The target was the bacterial response regulator sirA-like protein.

Target sequence: MKGNSNATVHKLDLSGVACPINYVKAKLKLDEINGGEYLEIILDDGQPIKNVPLSLEQDGHKVTEKVKFGLRQWKITVKKGTCC

Starting binder sequence: DDEEDYYDFDGGFSIRAVKEALDEMREIVKDTDDDLYEELDRAADKIDDIADRMKELARRGDDEGTKKEIQKLFRQITKILVKIFKMVRKAMKD

Predicted complex (target, then binder):
Amino acid sequence: MKGNSNATVHKLDLSGVACPINYVKAKLKLDEINGGEYLEIILDDGQPIKNVPLSLEQDGHKVTEKVKFGLRQWKITVKKGTCC
Amino acid sequence: DDEEDYYDFDGGFSIRAVKEALDEMREIVKDTDDDLYEELDRAADKIDDIADRMKELARRGDDEGTKKEIQKLFRQITKILVKIFKMVRKAMKD
């Protein structure tokens, strides 16, 4: 490694995934990465974009970006917390 | 056995998706980890009990107190799912 890497951004597409399975998958993906790394998640409009970001922040992660993506989807960026 | 397997509480909760995930996980471990298979059976039973309480609450109405209790039960189910997904993931690595 040349040390040129910035913070790693992982990706997870949860479009079409119903609650609560979308949240469970996001949480498990965050468990696989290091604190301070980022996870980009695609979520459906409606309850997924309401519930998943809130639940991940309650878990100690930080939603740093939330943008509309296409007609019925959102892209969020989650920084994995260093606690727990 | 004509259960209401799908609950769309304001678009946010699918019992069908939960049951399908449990079935898949039990299939994965049924030949390799009897203790985990029984744990998944206990989780399925607990989730059925929680889903029955959610069904009863949904029949009563849509007031804020009922919605709050349903969300609490939803979080109980998600906590169970995270735990068992982790156990199955560990078992698959061994």
């Amino acid at each position: 490694m040349k040390g040129n890497s910035n913070a790693t951004v992982h990706k997870l597409d949860l479009s079409g995934v119903a609650c609560p399975i979308n949240y469970v998958k996001a949480k498990l993906k965050l468990d696989e990465i290091n604190g301070g790394e980022y996870l980009e998640i695609i979520l459906d409009d409606g309850q997924p974009i309401k519930n998943v970001p809130l639940s991940l922040e309650q878990d100690g992660h930080k939603v740093t970006e939330k943008v509309k993506f296409g007609l019925r989807q959102w892209k969020i960026t989650v920084k994995k917390g260093t606690c727990c | 056995d004509d259960e209401e397997d799908y609950y769309d509480f304001d678009g946010g909760f699918s019992i069908r998706a939960v049951k399908e995930a449990l079935d898949e996980m039990r299939e994965i471990v049924k030949d390799t980890d009897d203790d985990l298979y029984e744990e998944l059976d206990r989780a399925a039973d607990k989730i059925d009990d929680i889903a029955d309480r959610m069904k009863e609450l949904a029949r009563r109405g849509d007031d804020e107190g009922t919605k709050k209790e349903i969300q609490k039960l939803f979080r109980q189910i998600t906590k169970i799912l995270v735990k068992i997904f982790k156990m199955v993931r560990k078992a698959m690595k061994d």

All structures were computed, and every statement about binding rests on a prediction of the interface, not on a measurement.

## Candidate 1: positions 14 and 75

Mutating the binder from S to L at position 14 and R to H at position 75 weakened predicted binding relative to the starting design, the initial reference. The loop residue S14 had formed a main-chain hydrogen bond with target C19, while R75 in helix 3 had no stable contact. The candidate could not be placed reliably on the target. Leucine may have crowded the loop, although the mutations were not separated.

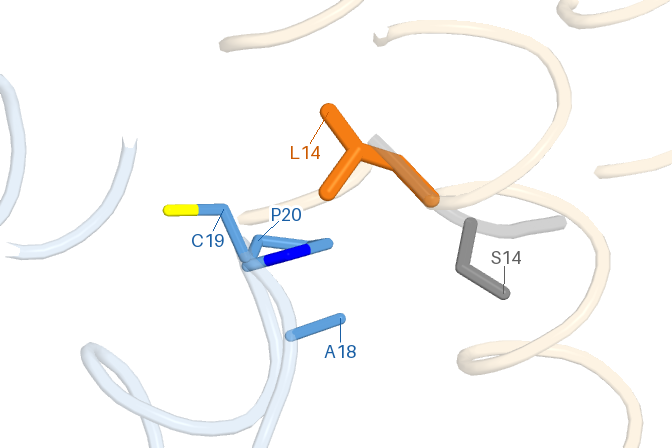
S to L at position 14 near target A18, C19 and P20, with the old side chain gray, the new one orange and target residues blue. The close-ups each come from a single predicted structure, whose polar contacts are dashed; the description keeps to bonds found in a majority of the models.

## Candidate 2: position 81

With L to F at position 81, the binder ranked worse. L81, in helix 3, had rested against target V24, and the substitution left no dependable model of the complex. Both side chains are hydrophobic, so the size and rigidity of the ring were the likelier difficulty.

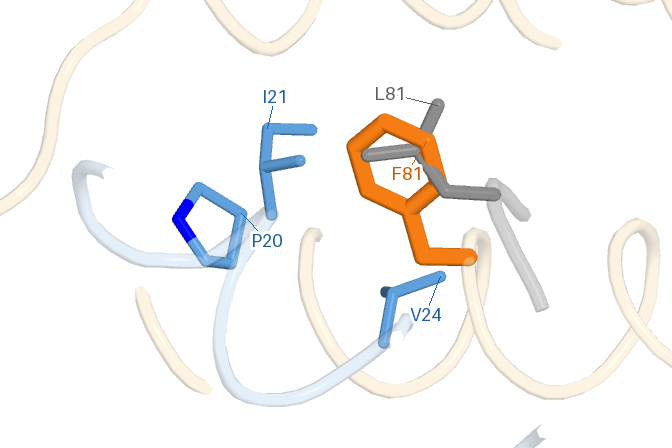
L to F at position 81 beside target P20, I21 and V24.

## Candidate 3: position 13

Predicted binding was essentially unchanged by F to M at position 13. Methionine lay against target P20 just as phenylalanine had, suggesting that this loop contact did not require an aromatic ring. The reference was retained.

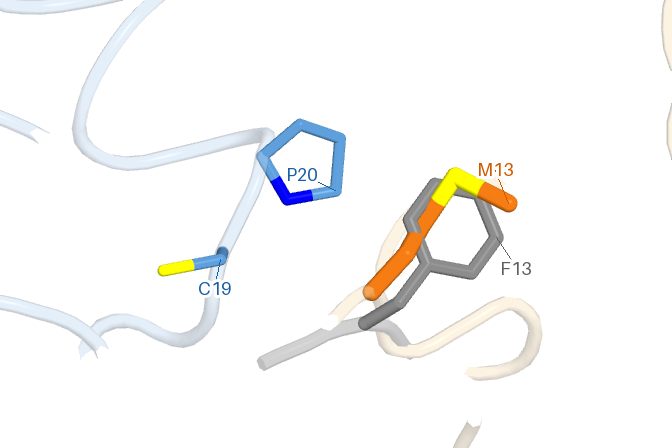
F to M at position 13 with target C19 and P20.

## Candidate 4: position 85

The mutation F to I at position 85 was predicted to bind worse. From helix 3, F85 had spanned target V24 and L28, whereas isoleucine reached only L28. Binder R89 gained a contact with L28, but this apparently did not make up for the poorer coverage of the hydrophobic surface.

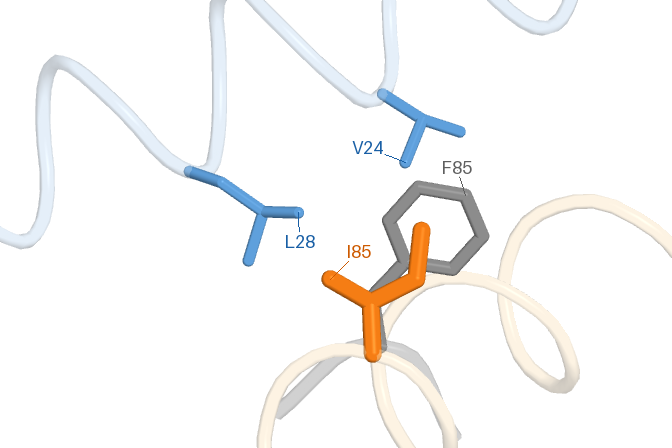
F to I at position 85 facing target V24 and L28.

## Candidate 5: position 11

After G to S at position 11, the candidate ranked level with the reference and was not adopted. The loop glycine had only grazed target Q47, and serine made a backbone hydrogen bond to target N51. Such a bond may yield little when it merely replaces one to water.

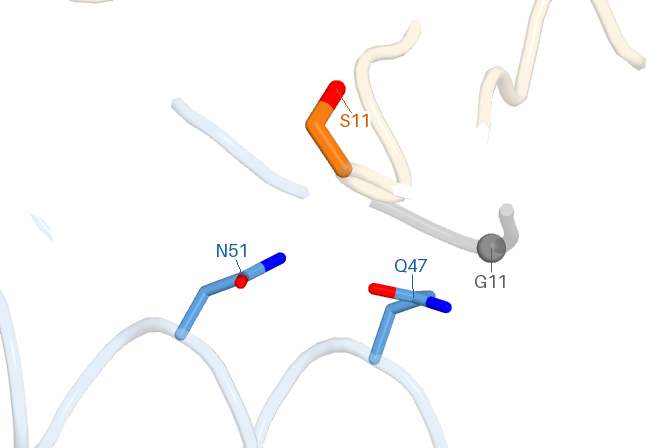
G to S at position 11 near target Q47 and N51, with the old binder superposed on the new pose.

## Candidate 6: positions 10 and 13

Combining D to E at position 10 with F to Y at position 13 made little difference to predicted binding. The backbone hydrogen bond from binder position 10 to target Q47 disappeared, while Y13 kept the contact with target P20 and extended it to C19. These loop changes may have cancelled, or each may have mattered little. Neither was kept.

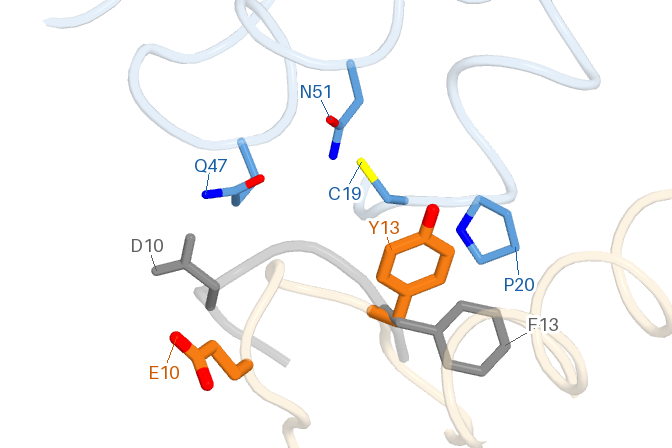
F to Y at position 13 and D to E at position 10, with target C19, P20, Q47 and N51.

## Candidate 7: positions 12 and 18

A candidate carrying G to F at position 12 and V to D at position 18 ranked far worse. The loop residue G12 had brushed target C19, Q47 and N51, and V18 in helix 1 had pressed against target P20. No reliable binding geometry emerged. Either a bulky ring in place of glycine or a charge against the nonpolar proline could have been responsible.

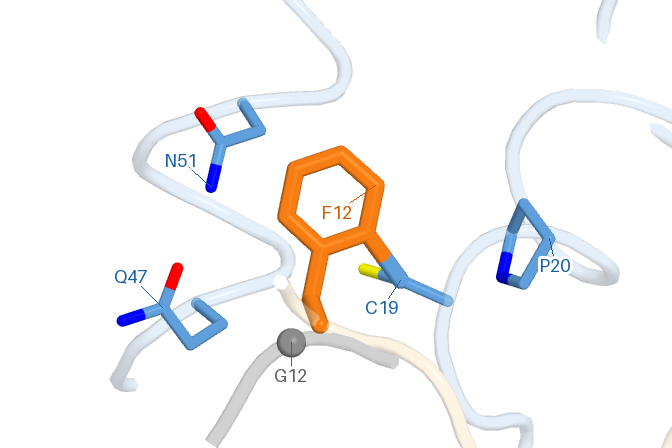
G to F at position 12 among target C19, P20, Q47 and N51.

## Candidate 8: positions 74 and 81

Predicted binding was much weaker with F to L at position 74 and L to Y at position 81. These helix 3 residues had contacted target P20 and V24, respectively, and the candidate's placement became uncertain. The result agreed with the earlier poor showing of a ring at position 81, though reduced coverage of P20 by the smaller L74 may also have contributed.

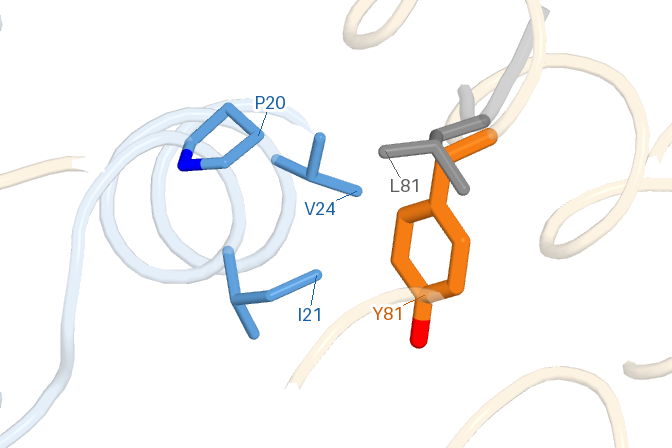
L to Y at position 81 near target P20, I21 and V24, with the candidate superposed on the earlier pose.

## Candidate 9: positions 12 and 13

G to L at position 12, together with F to K at position 13, left the ranking about the same. L12 made no lasting contact, and K13 lay against target A18 instead of P20. Binder S14 still hydrogen-bonded to the backbone of target C19, though no longer through its own main chain, and binder R89 lost its bond to the backbone of target L28. The loop seemed able to rearrange around these mutations, but they were not adopted.

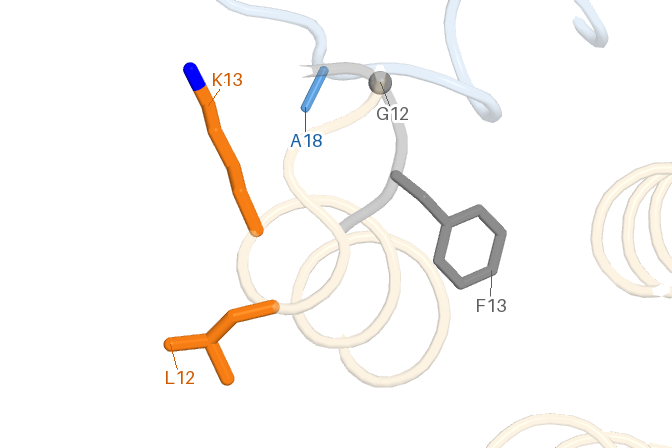
F to K at position 13 and G to L at position 12 near target A18, with the old binder superposed on the new pose.

## Candidate 10: positions 10 and 81

The binder was predicted to bind far worse after D to Y at position 10 and L to R at position 81. D10 had made a backbone hydrogen bond to target Q47 and L81 had contacted target V24, but the new complex could not be modelled with confidence. Burying a charge against valine would be costly, and position 10 had already lost its bond once without harm. Arginine was therefore the more plausible cause, though it was not tested alone.

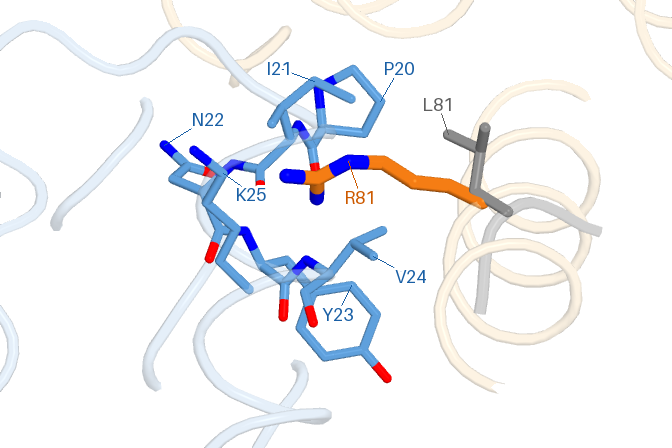
L to R at position 81 beside target P20 through K25, with the candidate superposed on the earlier pose.

## Candidate 11: position 74

F to W at position 74 strengthened predicted binding, and this candidate became the reference. Tryptophan preserved the contact from helix 3 to target P20, and binder F13 now also touched target C19. The broad indole ring probably covered the proline more fully and may have helped settle the neighbouring binder loop.

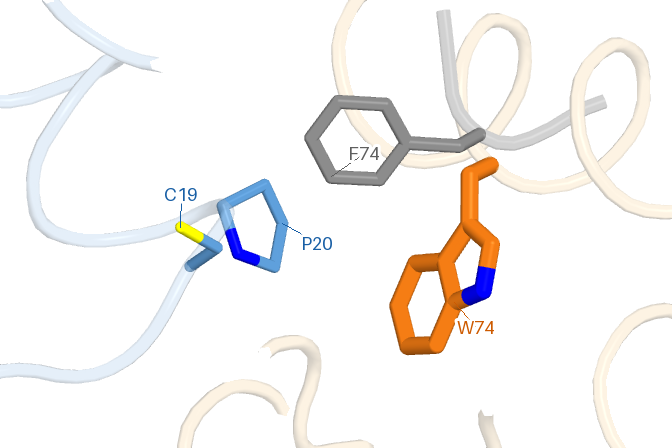
F to W at position 74 with target C19 and P20.

## Candidate 12: position 13

Against the new reference, F to L at position 13 ranked worse. F13 had reached target C19, P20 and N51, and leucine retained C19 and P20 but fell short of N51. Lost reach may explain the decline. However, methionine had been tolerated here, as had tyrosine and lysine in paired mutations, so any need for the ring may have arisen only alongside W74.

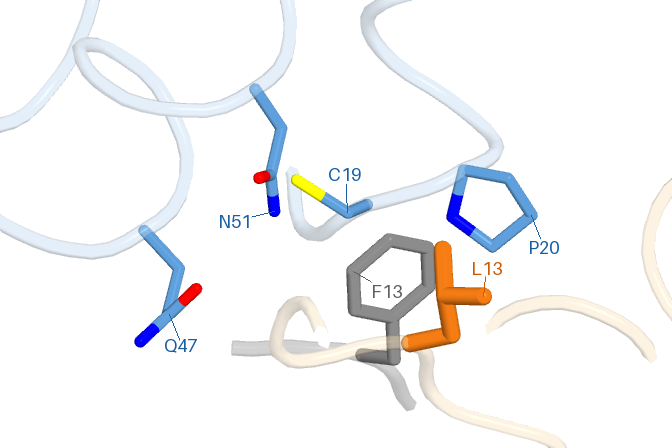
F to L at position 13 among target C19, P20, Q47 and N51.

## Candidate 13: positions 4 and 82

Predicted binding grew stronger with E to Y at position 4 and V to I at position 82, and both were carried into the next reference. Position 4, in the loop, had no persistent target contact before or after. I82 in helix 3 met target V24 and K27, as valine had. Its extra carbon may have fitted more snugly against V24 and the aliphatic part of K27, but an indirect effect of Y4 could not be excluded.

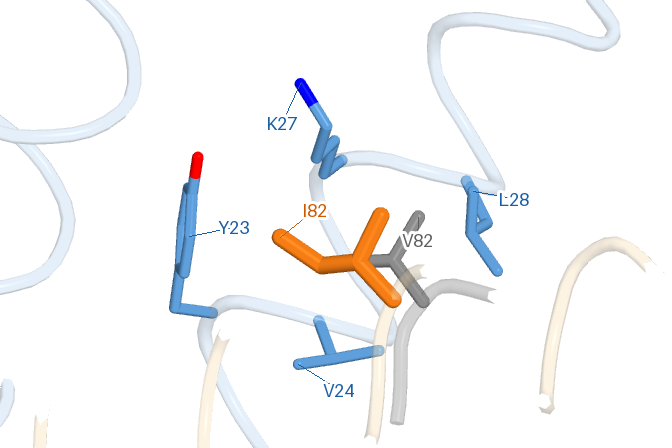
V to I at position 82 facing target Y23, V24, K27 and L28.

## Candidate 14: positions 6 and 8

The pairing of Y to A at position 6 and D to Q at position 8 was predicted to bind worse. Neither loop position engaged the target consistently in either design, so the contacts did not explain the loss. An altered loop conformation was one possibility.

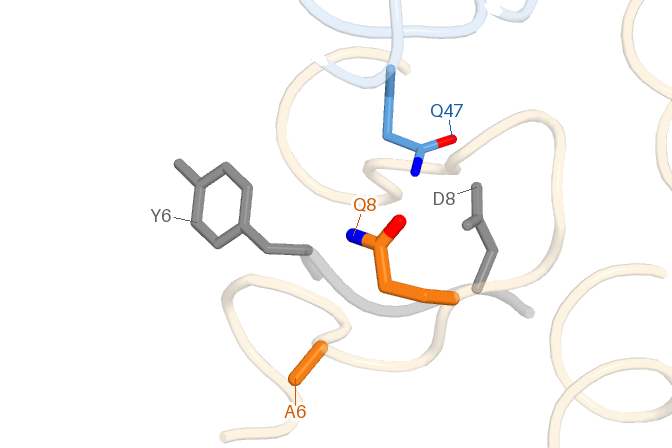
D to Q at position 8 and Y to A at position 6, with target Q47 and the old binder superposed on the new pose.

## Candidate 15: position 71

Q to F at position 71 gave weaker predicted binding. This helix 3 position, previously free of stable contacts, now met target L54 and S55. Binder W74 gained target Y23 and N51, and binder R75 hydrogen-bonded to S55. Meanwhile, binder G12 lost a main-chain hydrogen bond to target C19, F13 left C19, and L81 left target I21. The ring seemed to draw the binder toward a peripheral patch at the expense of more valuable central contacts.

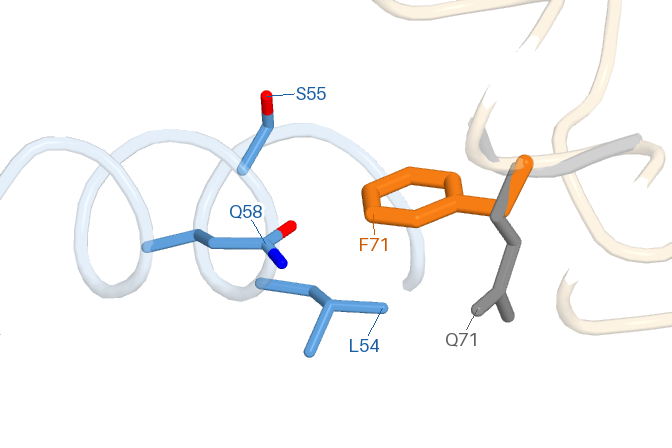
Q to F at position 71 near target L54, S55 and Q58, with the old binder superposed on the new pose.

## Candidate 16: position 21

With A to F at position 21, the candidate ranked far worse. The helix 1 alanine had only just reached target I21. Phenylalanine made fuller contact, but binder V18 and L81 both lost I21, and binder F85 lost target V24. The ring probably acted as a wedge, holding the binder's helices away from the surface.

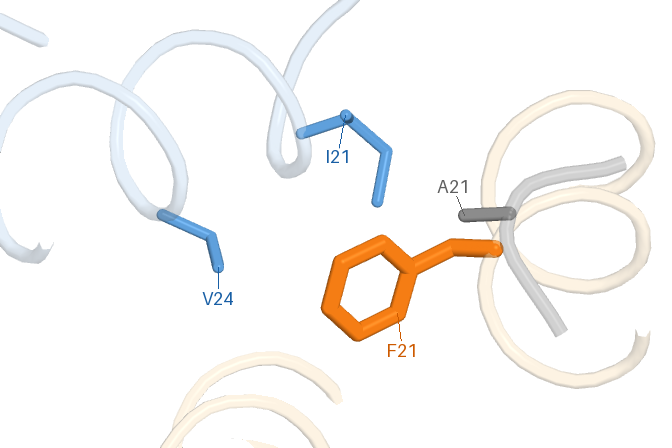
A to F at position 21 beside target I21 and V24.

## Candidate 17: position 8

On its own, D to Q at position 8 left predicted binding about where it was, and the reference stood. Neither side chain held a target contact. This implied that the decline in candidate 14 came from removing binder Y6, either alone or in combination with Q8.

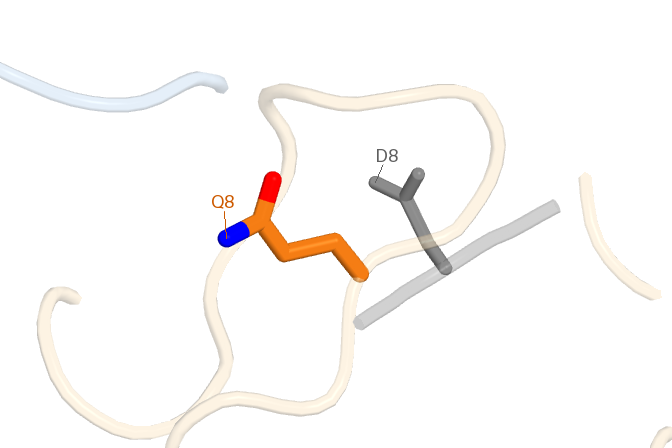
D to Q at position 8, with no target residue close enough to be drawn.

## Candidate 18: position 7

The binder ranked worse after Y to F at position 7. This loop residue had no sustained target contact in either form, yet removing its hydroxyl was accompanied by changes elsewhere. Binder G12 lost its main-chain bond to target C19, F13 lost C19, and V18 lost target I21, while binder K86 gained a salt bridge to target D31. The hydroxyl may have helped to hold the loop in shape.

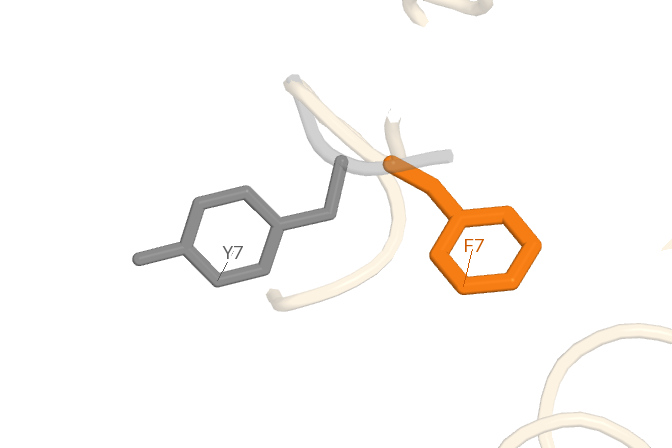
Y to F at position 7, with the old binder superposed on the new pose and no target residue close enough to be drawn.

## Candidate 19: position 14

S to T at position 14 made predicted binding much weaker. The main-chain hydrogen bond to target C19 gave way to a glancing contact, and binder V18 lost target I21, although binder D8 gained a hydrogen bond to target Q47. Threonine retains a hydroxyl, so its added methyl group probably hindered the loop's close approach. Crowding would also fit the result with leucine in candidate 1.

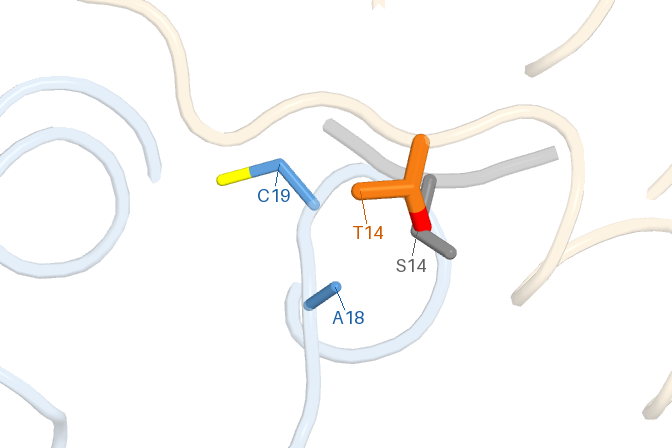
S to T at position 14 next to target A18 and C19.

## The final design and the target's preferences

The best design was candidate 13, which carried E to Y at position 4, F to W at position 74 and V to I at position 82. It ranked far better than the starting binder, and its interface was predicted with confidence.

Final binder sequence: DDEYDYYDFDGGFSIRAVKEALDEMREIVKDTDDDLYEELDRAADKIDDIADRMKELARRGDDEGTKKEIQKLWRQITKILIKIFKMVRKAMKD

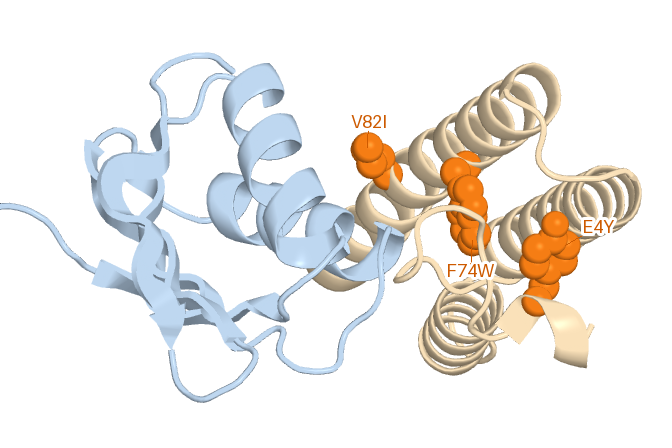
The final complex, with the target pale blue, the binder pale orange and side chains that differ from the start as orange spheres.

The predictions favored close hydrophobic coverage of target P20, I21, V24 and L28. Binder F13, V18 and W74 gathered around P20, with tryptophan preferred to phenylalanine at position 74. Target I21 was met by binder V18 and L81, and leucine outperformed every replacement tried at 81. Further along helix 3, I82 suited target V24 and K27, though it was tested only with Y4, and the ring of F85 bridged V24 and L28. Binder T78 and K86 rested on target Y23 and L28, respectively, while R89 bonded to the L28 backbone and formed a salt bridge with target D31.

The predictions also favored a binder loop that could pair its main chain with target C19 through G12 and S14. Serine was preferred at 14, and phenylalanine over leucine at 13. Binder Y7, and probably Y6, appeared worth retaining despite lying off the interface. The changes to avoid were rings at positions 21, 71 and 81, larger side chains at 14, a smaller one at 85 and, less certainly, charges at 18 or 81. New contacts did not improve predicted binding when they came at the cost of those around target C19, I21 and V24.